Designing a small binder for NrdR

A phenylalanine sits in a loop near the N terminus of NrdR, a transcriptional repressor from Actinomycetes. Together with the proline before it, it offers a greasy foothold beside an exposed β-strand. Our 63-residue minibinder covers both features. Nothing here is measured: the structures and binding effects are all computational predictions.

The target sequence: MHCPFCRHPDSRVVDSRETDEGQAIRRRRSCPECGRRFTTVETAVLAVVKRSGVTEPFSREKVIRGVRRSCQGRQVDDDALNVLAQKVEDAVRGLGTPEIPSHEVGLAILGRCANWMRSPT

The starting binder: QHLSKEARKIVNYILEEHKDDIKSILSIREEDGILYVEFLARKNGLLIKRTYIIDLKDYEKAQ

Backbone model:
């Protein structure tokens, strides 16, 4: 990777760690030519393909908004919604393809929150 | 958007390096001497989000 300061063609990785979600890699990099340092974060983006053929990035925020809307009138904890969205993302990533049909996202959501949306309790 | 002169140069280098792979620019901002450049890019047929985090002030103290 080129240094963004001096364009030296080979910046070195001096530290690398996964983020809390395990979906991103944070790297501290150092340029051997100018000695400057910088951080890069790379996150794998899961593409969702709609029936129309339109491709968009998977969004945990979209999952949370959709579930919250479906649970209107029920008290759903924000931490529970974040855990659900994480589990849905993990499930669709587990399908092993970089592009996921949008109906597969819907199935993953339903399989994990059906009791929340249909239960009258 | 207001970028310092150094930040604009760095942004141009980043975008030039990735010009063939960038799909969209998500964010370019400078806050308290830290430059953030975030974009979607294709790498080996996969879509990735890449963020550069650059402390413009730290260089002057360390080197």

The binder's third strand pairs with the target's strand, with backbone hydrogen bonds from binder residues 47, 49, 51 and 53 to target V45, T43, V41 and T39. Its first helix lays I10, Y13 and I14 against the loop holding target P4 and F5. Each mutant is built on the best design so far, the current lead, and compared with it. Substitutions are always in the binder.

For Y13V+E17K, predicted affinity falls relative to the starting design. Valine still touches target P4 and R7 but no longer reaches F5. Lysine keeps a hydrogen bond to target H2 but loses the one glutamate makes to its backbone, and binder E6 loses its salt bridge to target R36. Either substitution could be responsible.

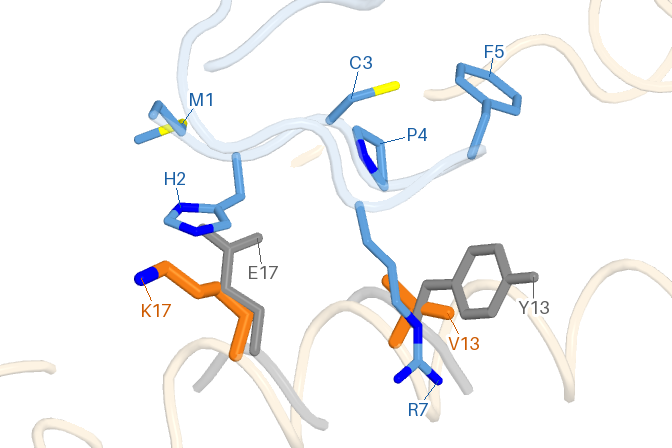
Y13V+E17K beside target H2, P4, F5 and R7, with old side chains gray, new ones orange and target residues blue. Dashes in these pictures mark polar contacts in a single prediction; a bond that most other predictions lack is treated as absent in the text.

Y13F+K49I+I54V has no clear predicted effect. Phenylalanine keeps the tyrosine's contacts, suggesting that the hydroxyl is dispensable. I49 shifts its side-chain contact from target T43 to V45, while the smaller V54 holds target F5 but lets go of P4.

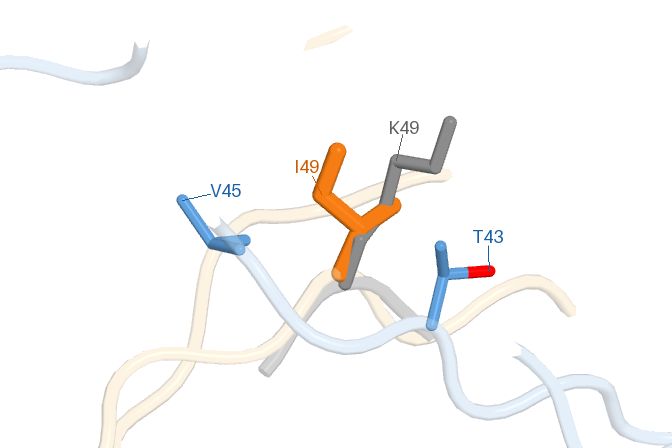
K49I with target T43 and V45.

With I48M+Y59D, the modelled complex is likely no different in strength. Methionine extends beyond target E42 to T43 and A44, and aspartate still rests against target R36. The wider reach brings no evident gain.

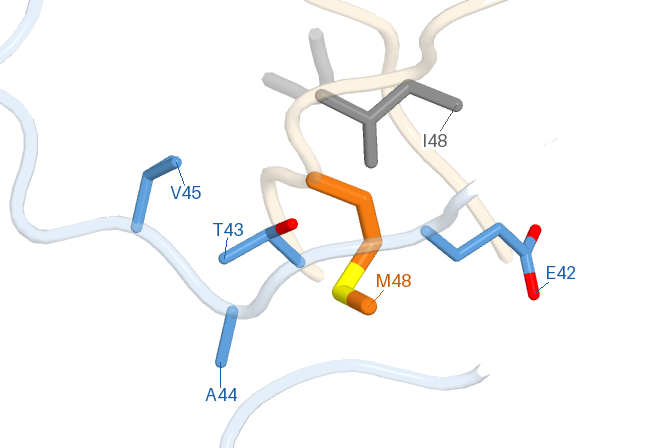
I48M with target E42, T43 and A44.

For L47F+K49I, predicted affinity rises, and this mutant becomes the current lead. Both positions keep their backbone hydrogen bonds. Where leucine touches target V45, the larger phenylalanine lies against A47, P98 and E99. Isoleucine trades target T43 for V45 and P57, nonpolar partners that suit it. Fuller hydrophobic coverage plausibly explains the gain, though neither substitution is tested alone.

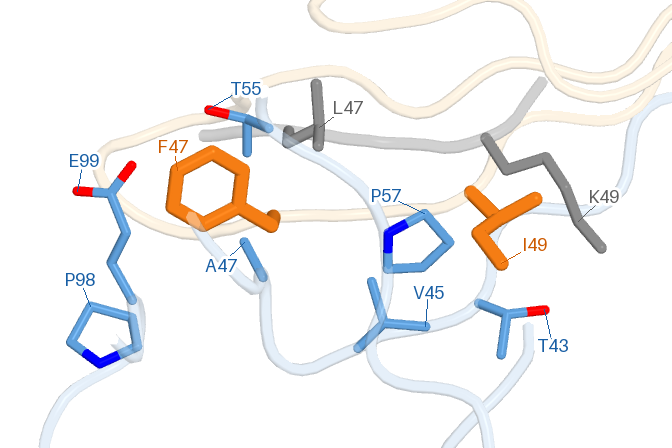
L47F+K49I among target V45, A47, P57, P98 and E99.

Y13A+F47Q is predicted to be unfavorable. Alanine loses target F5 and touches only R7. Glutamine reaches target V45, A47 and P98, but puts a polar amide on a largely nonpolar surface. Both substitutions remove an aromatic ring, and either could carry the cost.

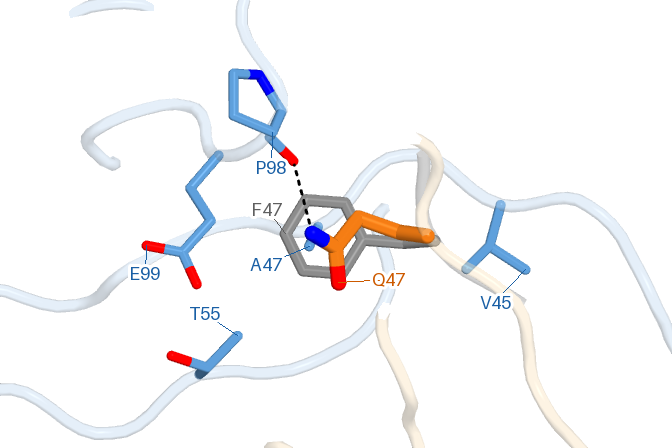
F47Q near target V45, A47 and P98.

The complex with E16A+E17S+R50Y is likely about as tight as the current lead's in the model. Alanine gives up a marginal contact with target R7, and serine loses the hydrogen bonds to target H2. Tyrosine still lies against target M1 and E42, but the salt bridges to E42 from binder positions 50 and 43 disappear. These polar links seem to add little, perhaps because water competes for them.

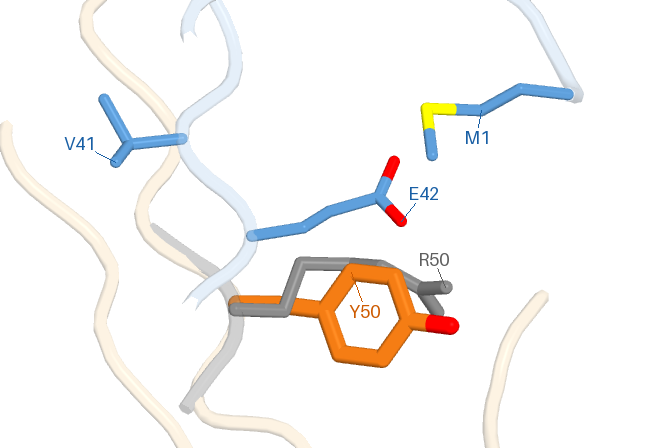
R50Y beside target M1 and E42.

For Y13M+I53A, computed affinity stays level. Methionine covers target P4, F5 and R7, so a long, flexible side chain can apparently replace the ring. Alanine loses side-chain contact with target T39 but keeps the backbone hydrogen bond.

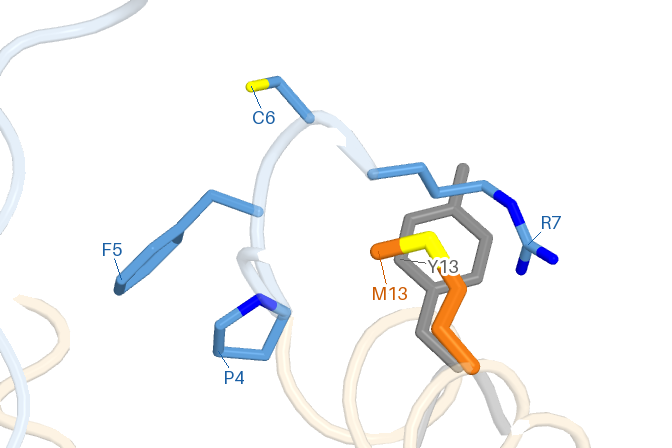
Y13M against target P4, F5 and R7.

G45Y+I53L makes no real difference to predicted binding. Despite its bulk, tyrosine only grazes target P98, just as glycine does. Leucine reproduces the isoleucine's packing and backbone bond with target T39.

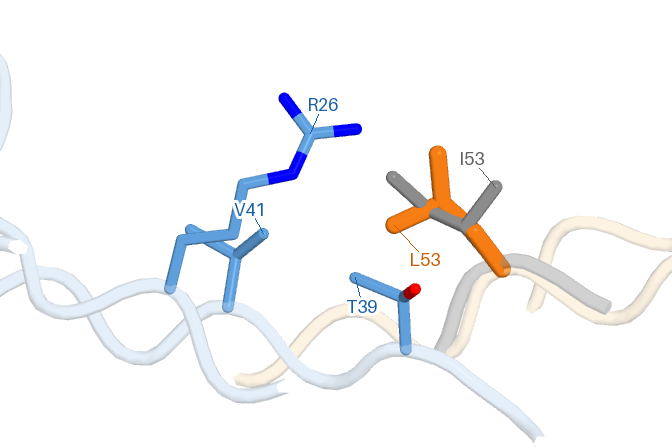
I53L near target T39 and V41.

With E17R+I53L, the modelled complex is again likely no tighter or looser. Leucine behaves as before, and arginine keeps a hydrogen bond to target H2 while losing the one to its backbone. Since this charge reversal is tolerated, charge alone is a poor explanation for the earlier drop with Y13V+E17K.

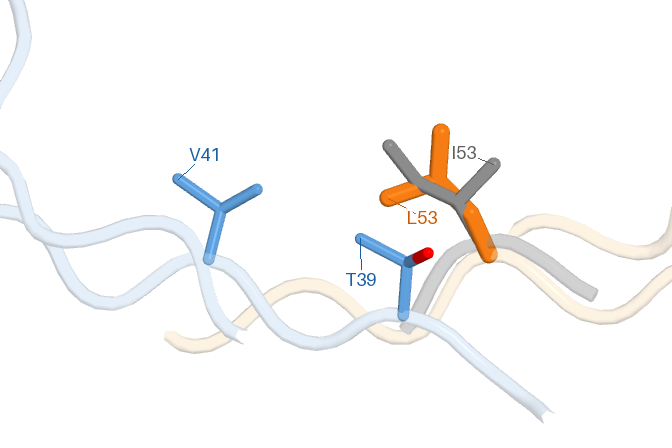
I53L alongside target T39 and V41.

For L26A+L40A, predicted affinity falls. In the current lead these leucines, on the binder's first and second strands, both press on target P57, and L40 also meets target T55 and E56. A26 makes no steady contact, and A40 keeps only P57. The pair probably forms a hydrophobic cover that alanines are too small to supply, though they may also support the binder's own fold.

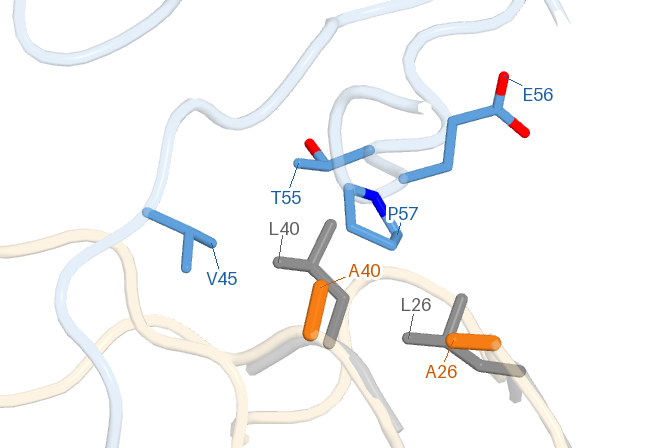
L26A+L40A facing target T55, E56 and P57.

Y13K+L46A comes out neutral in the prediction. Lysine stays against target R7 and swaps packing on F5 for a hydrogen bond to its backbone. Position 13 thus seems to accept varied side chains if they are long. Alanine at 46, like the leucine, only brushes target P98.

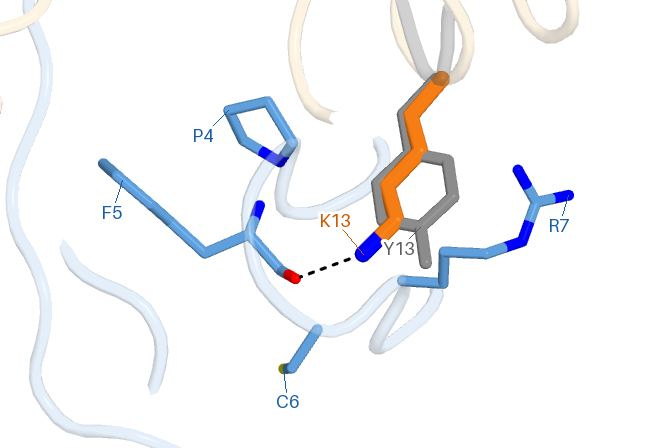
Y13K beside target F5 and R7.

The complex with K9E+E16Q is expected to be about as tight as before. E9 gains a faint contact with target R7 while Q16 loses one, so both look peripheral. Binder Y13 shifts from target F5 to H2 and P4 without evident cost.

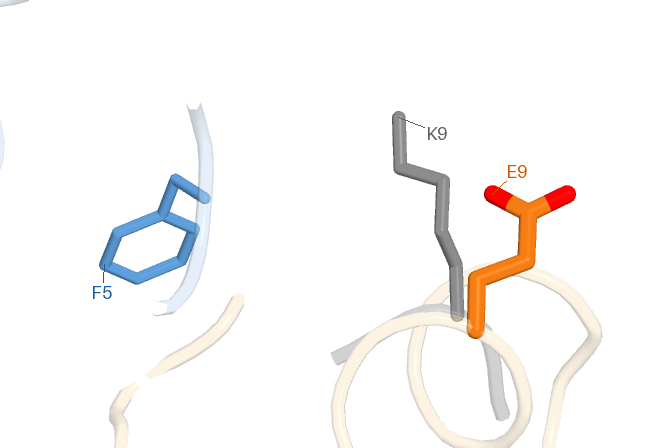
K9E with target F5.

For S24N+D58E+A62N, predicted affinity rises, making this the current lead, with F47 and I49 carried along. Asparagine at 24 keeps the serine's hydrogen bond to the backbone of target T55. E58 retains the salt bridge to target R28 but loses the one to R37, and position 62 has no steady contact before or after. Binder K43 no longer sits near the like-charged target R27, but the contacts do not really explain the gain.

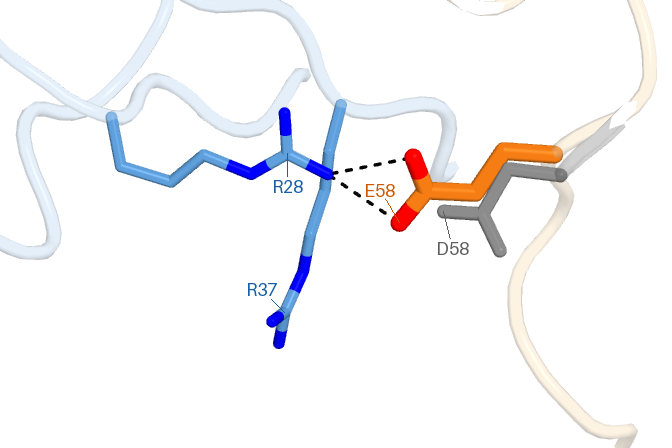
D58E near target R28 and R37.

L46I+I48V+I49F is unfavorable in the prediction. I46 loses a fleeting contact with target P98, and V48 keeps target E42 but loses T43. F49 retains its backbone bond and target V45, yet no longer touches P57, perhaps because a flat ring fits this spot less well than isoleucine. Binder K43 also loses its salt bridge to target E42, so the cause is uncertain.

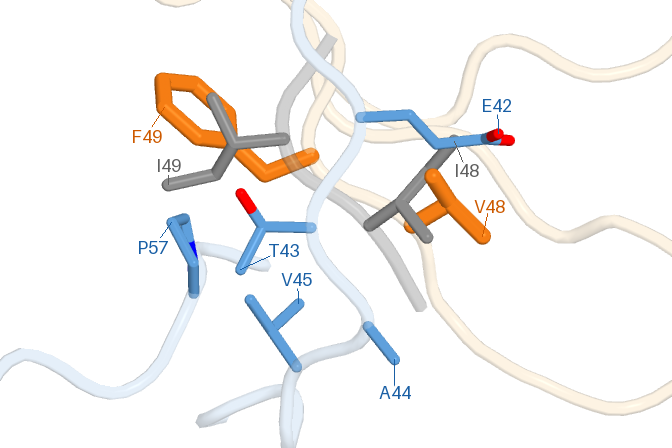
I48V+I49F along target E42, T43, V45 and P57.

With L46G+R50L+Y52F, the modelled complex likely matches the current lead's. Glycine remains at the fringe of target P98. Leucine touches target E42 but gives up the salt bridge and the contact with M1. Phenylalanine preserves the tyrosine's packing on target M1, F38 and T40, so this hydroxyl also appears unnecessary.

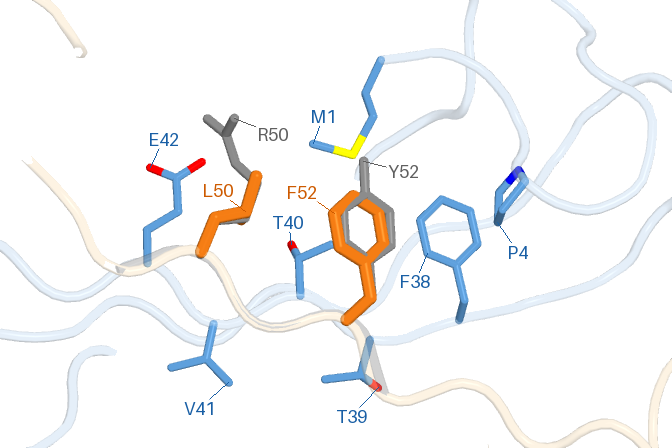
R50L+Y52F over target M1, F38, T40 and E42.

For E17D+F47M, expected affinity holds steady. The shorter aspartate touches target H2 without hydrogen bonding to it. Methionine meets target A47, P98 and E99 just as phenylalanine does, which suggests that position 47 needs nonpolar reach more than an aromatic ring.

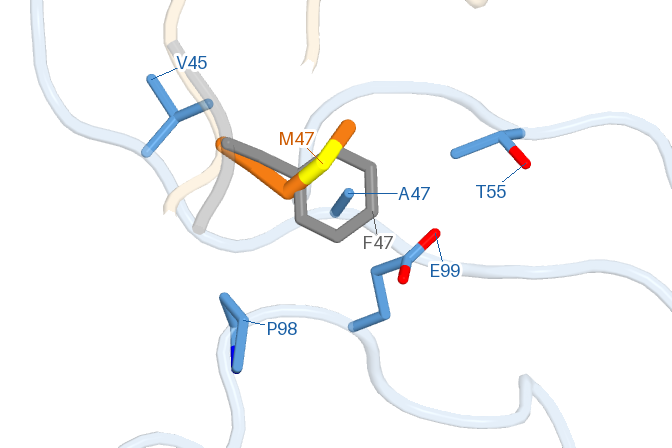
F47M against target A47, P98 and E99.

L26K+L46N+E60D is predicted to be unfavorable. Lysine makes no steady target contact, and both it and binder L40 come away from target P57. N46 and D60 only skim target P98 and R36, respectively. Lost packing on the proline is the likeliest cause, echoing L26A+L40A.

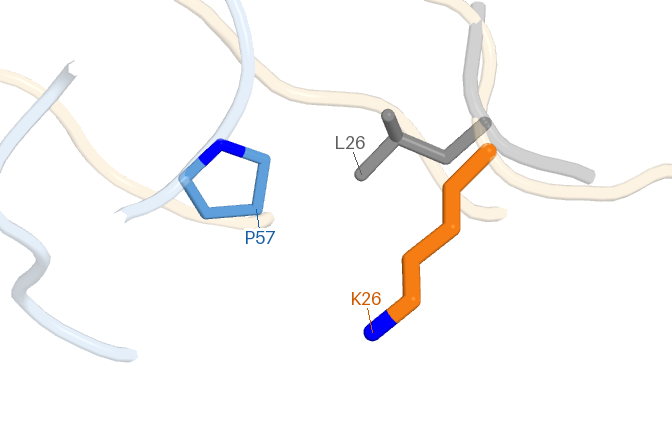
L26K near target P57.

The best design overall is therefore the start plus S24N+L47F+K49I+D58E+A62N. It is predicted to bind far better than the starting binder, with a confidently modelled interface.

Its sequence: QHLSKEARKIVNYILEEHKDDIKNILSIREEDGILYVEFLARKNGLFIIRTYIIDLKEYEKNQ

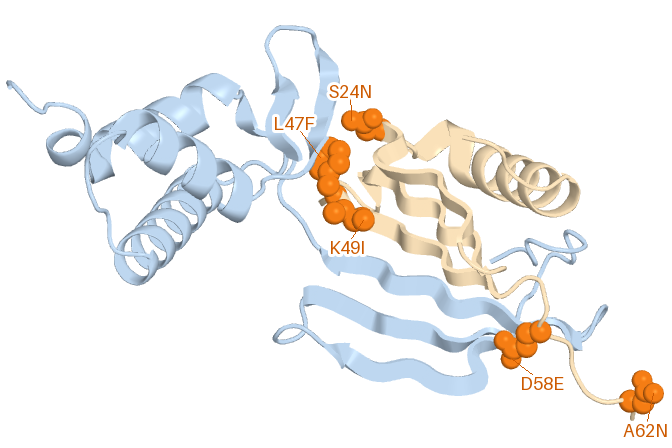
The final complex, with the target pale blue, the binder pale orange and side chains that differ from the start as orange spheres.

So what does NrdR want from a binder? The predictions favor a strand paired along target T39 to V45, with hydrophobic packing on either side. On one side, binder L26, L40 and I49 cover target P57, and a long nonpolar residue at 47, phenylalanine or methionine, reaches target A47 and P98. On the other, binder I10, I14 and I54 cover target P4 and F5, helped by a long side chain at 13, while an aromatic at 52 lies on target M1, F38 and T40.

At the edges, the favored design has N24 bonding to the backbone of target T55 and E58 pairing with target R28, though their individual worth is unknown. Binder positions 17, 46, 50 and 53 look permissive. The substitutions to avoid, all judged in combination, are those that uncover target P57, shorten binder position 13 to valine or alanine, or put a polar side chain at binder position 47.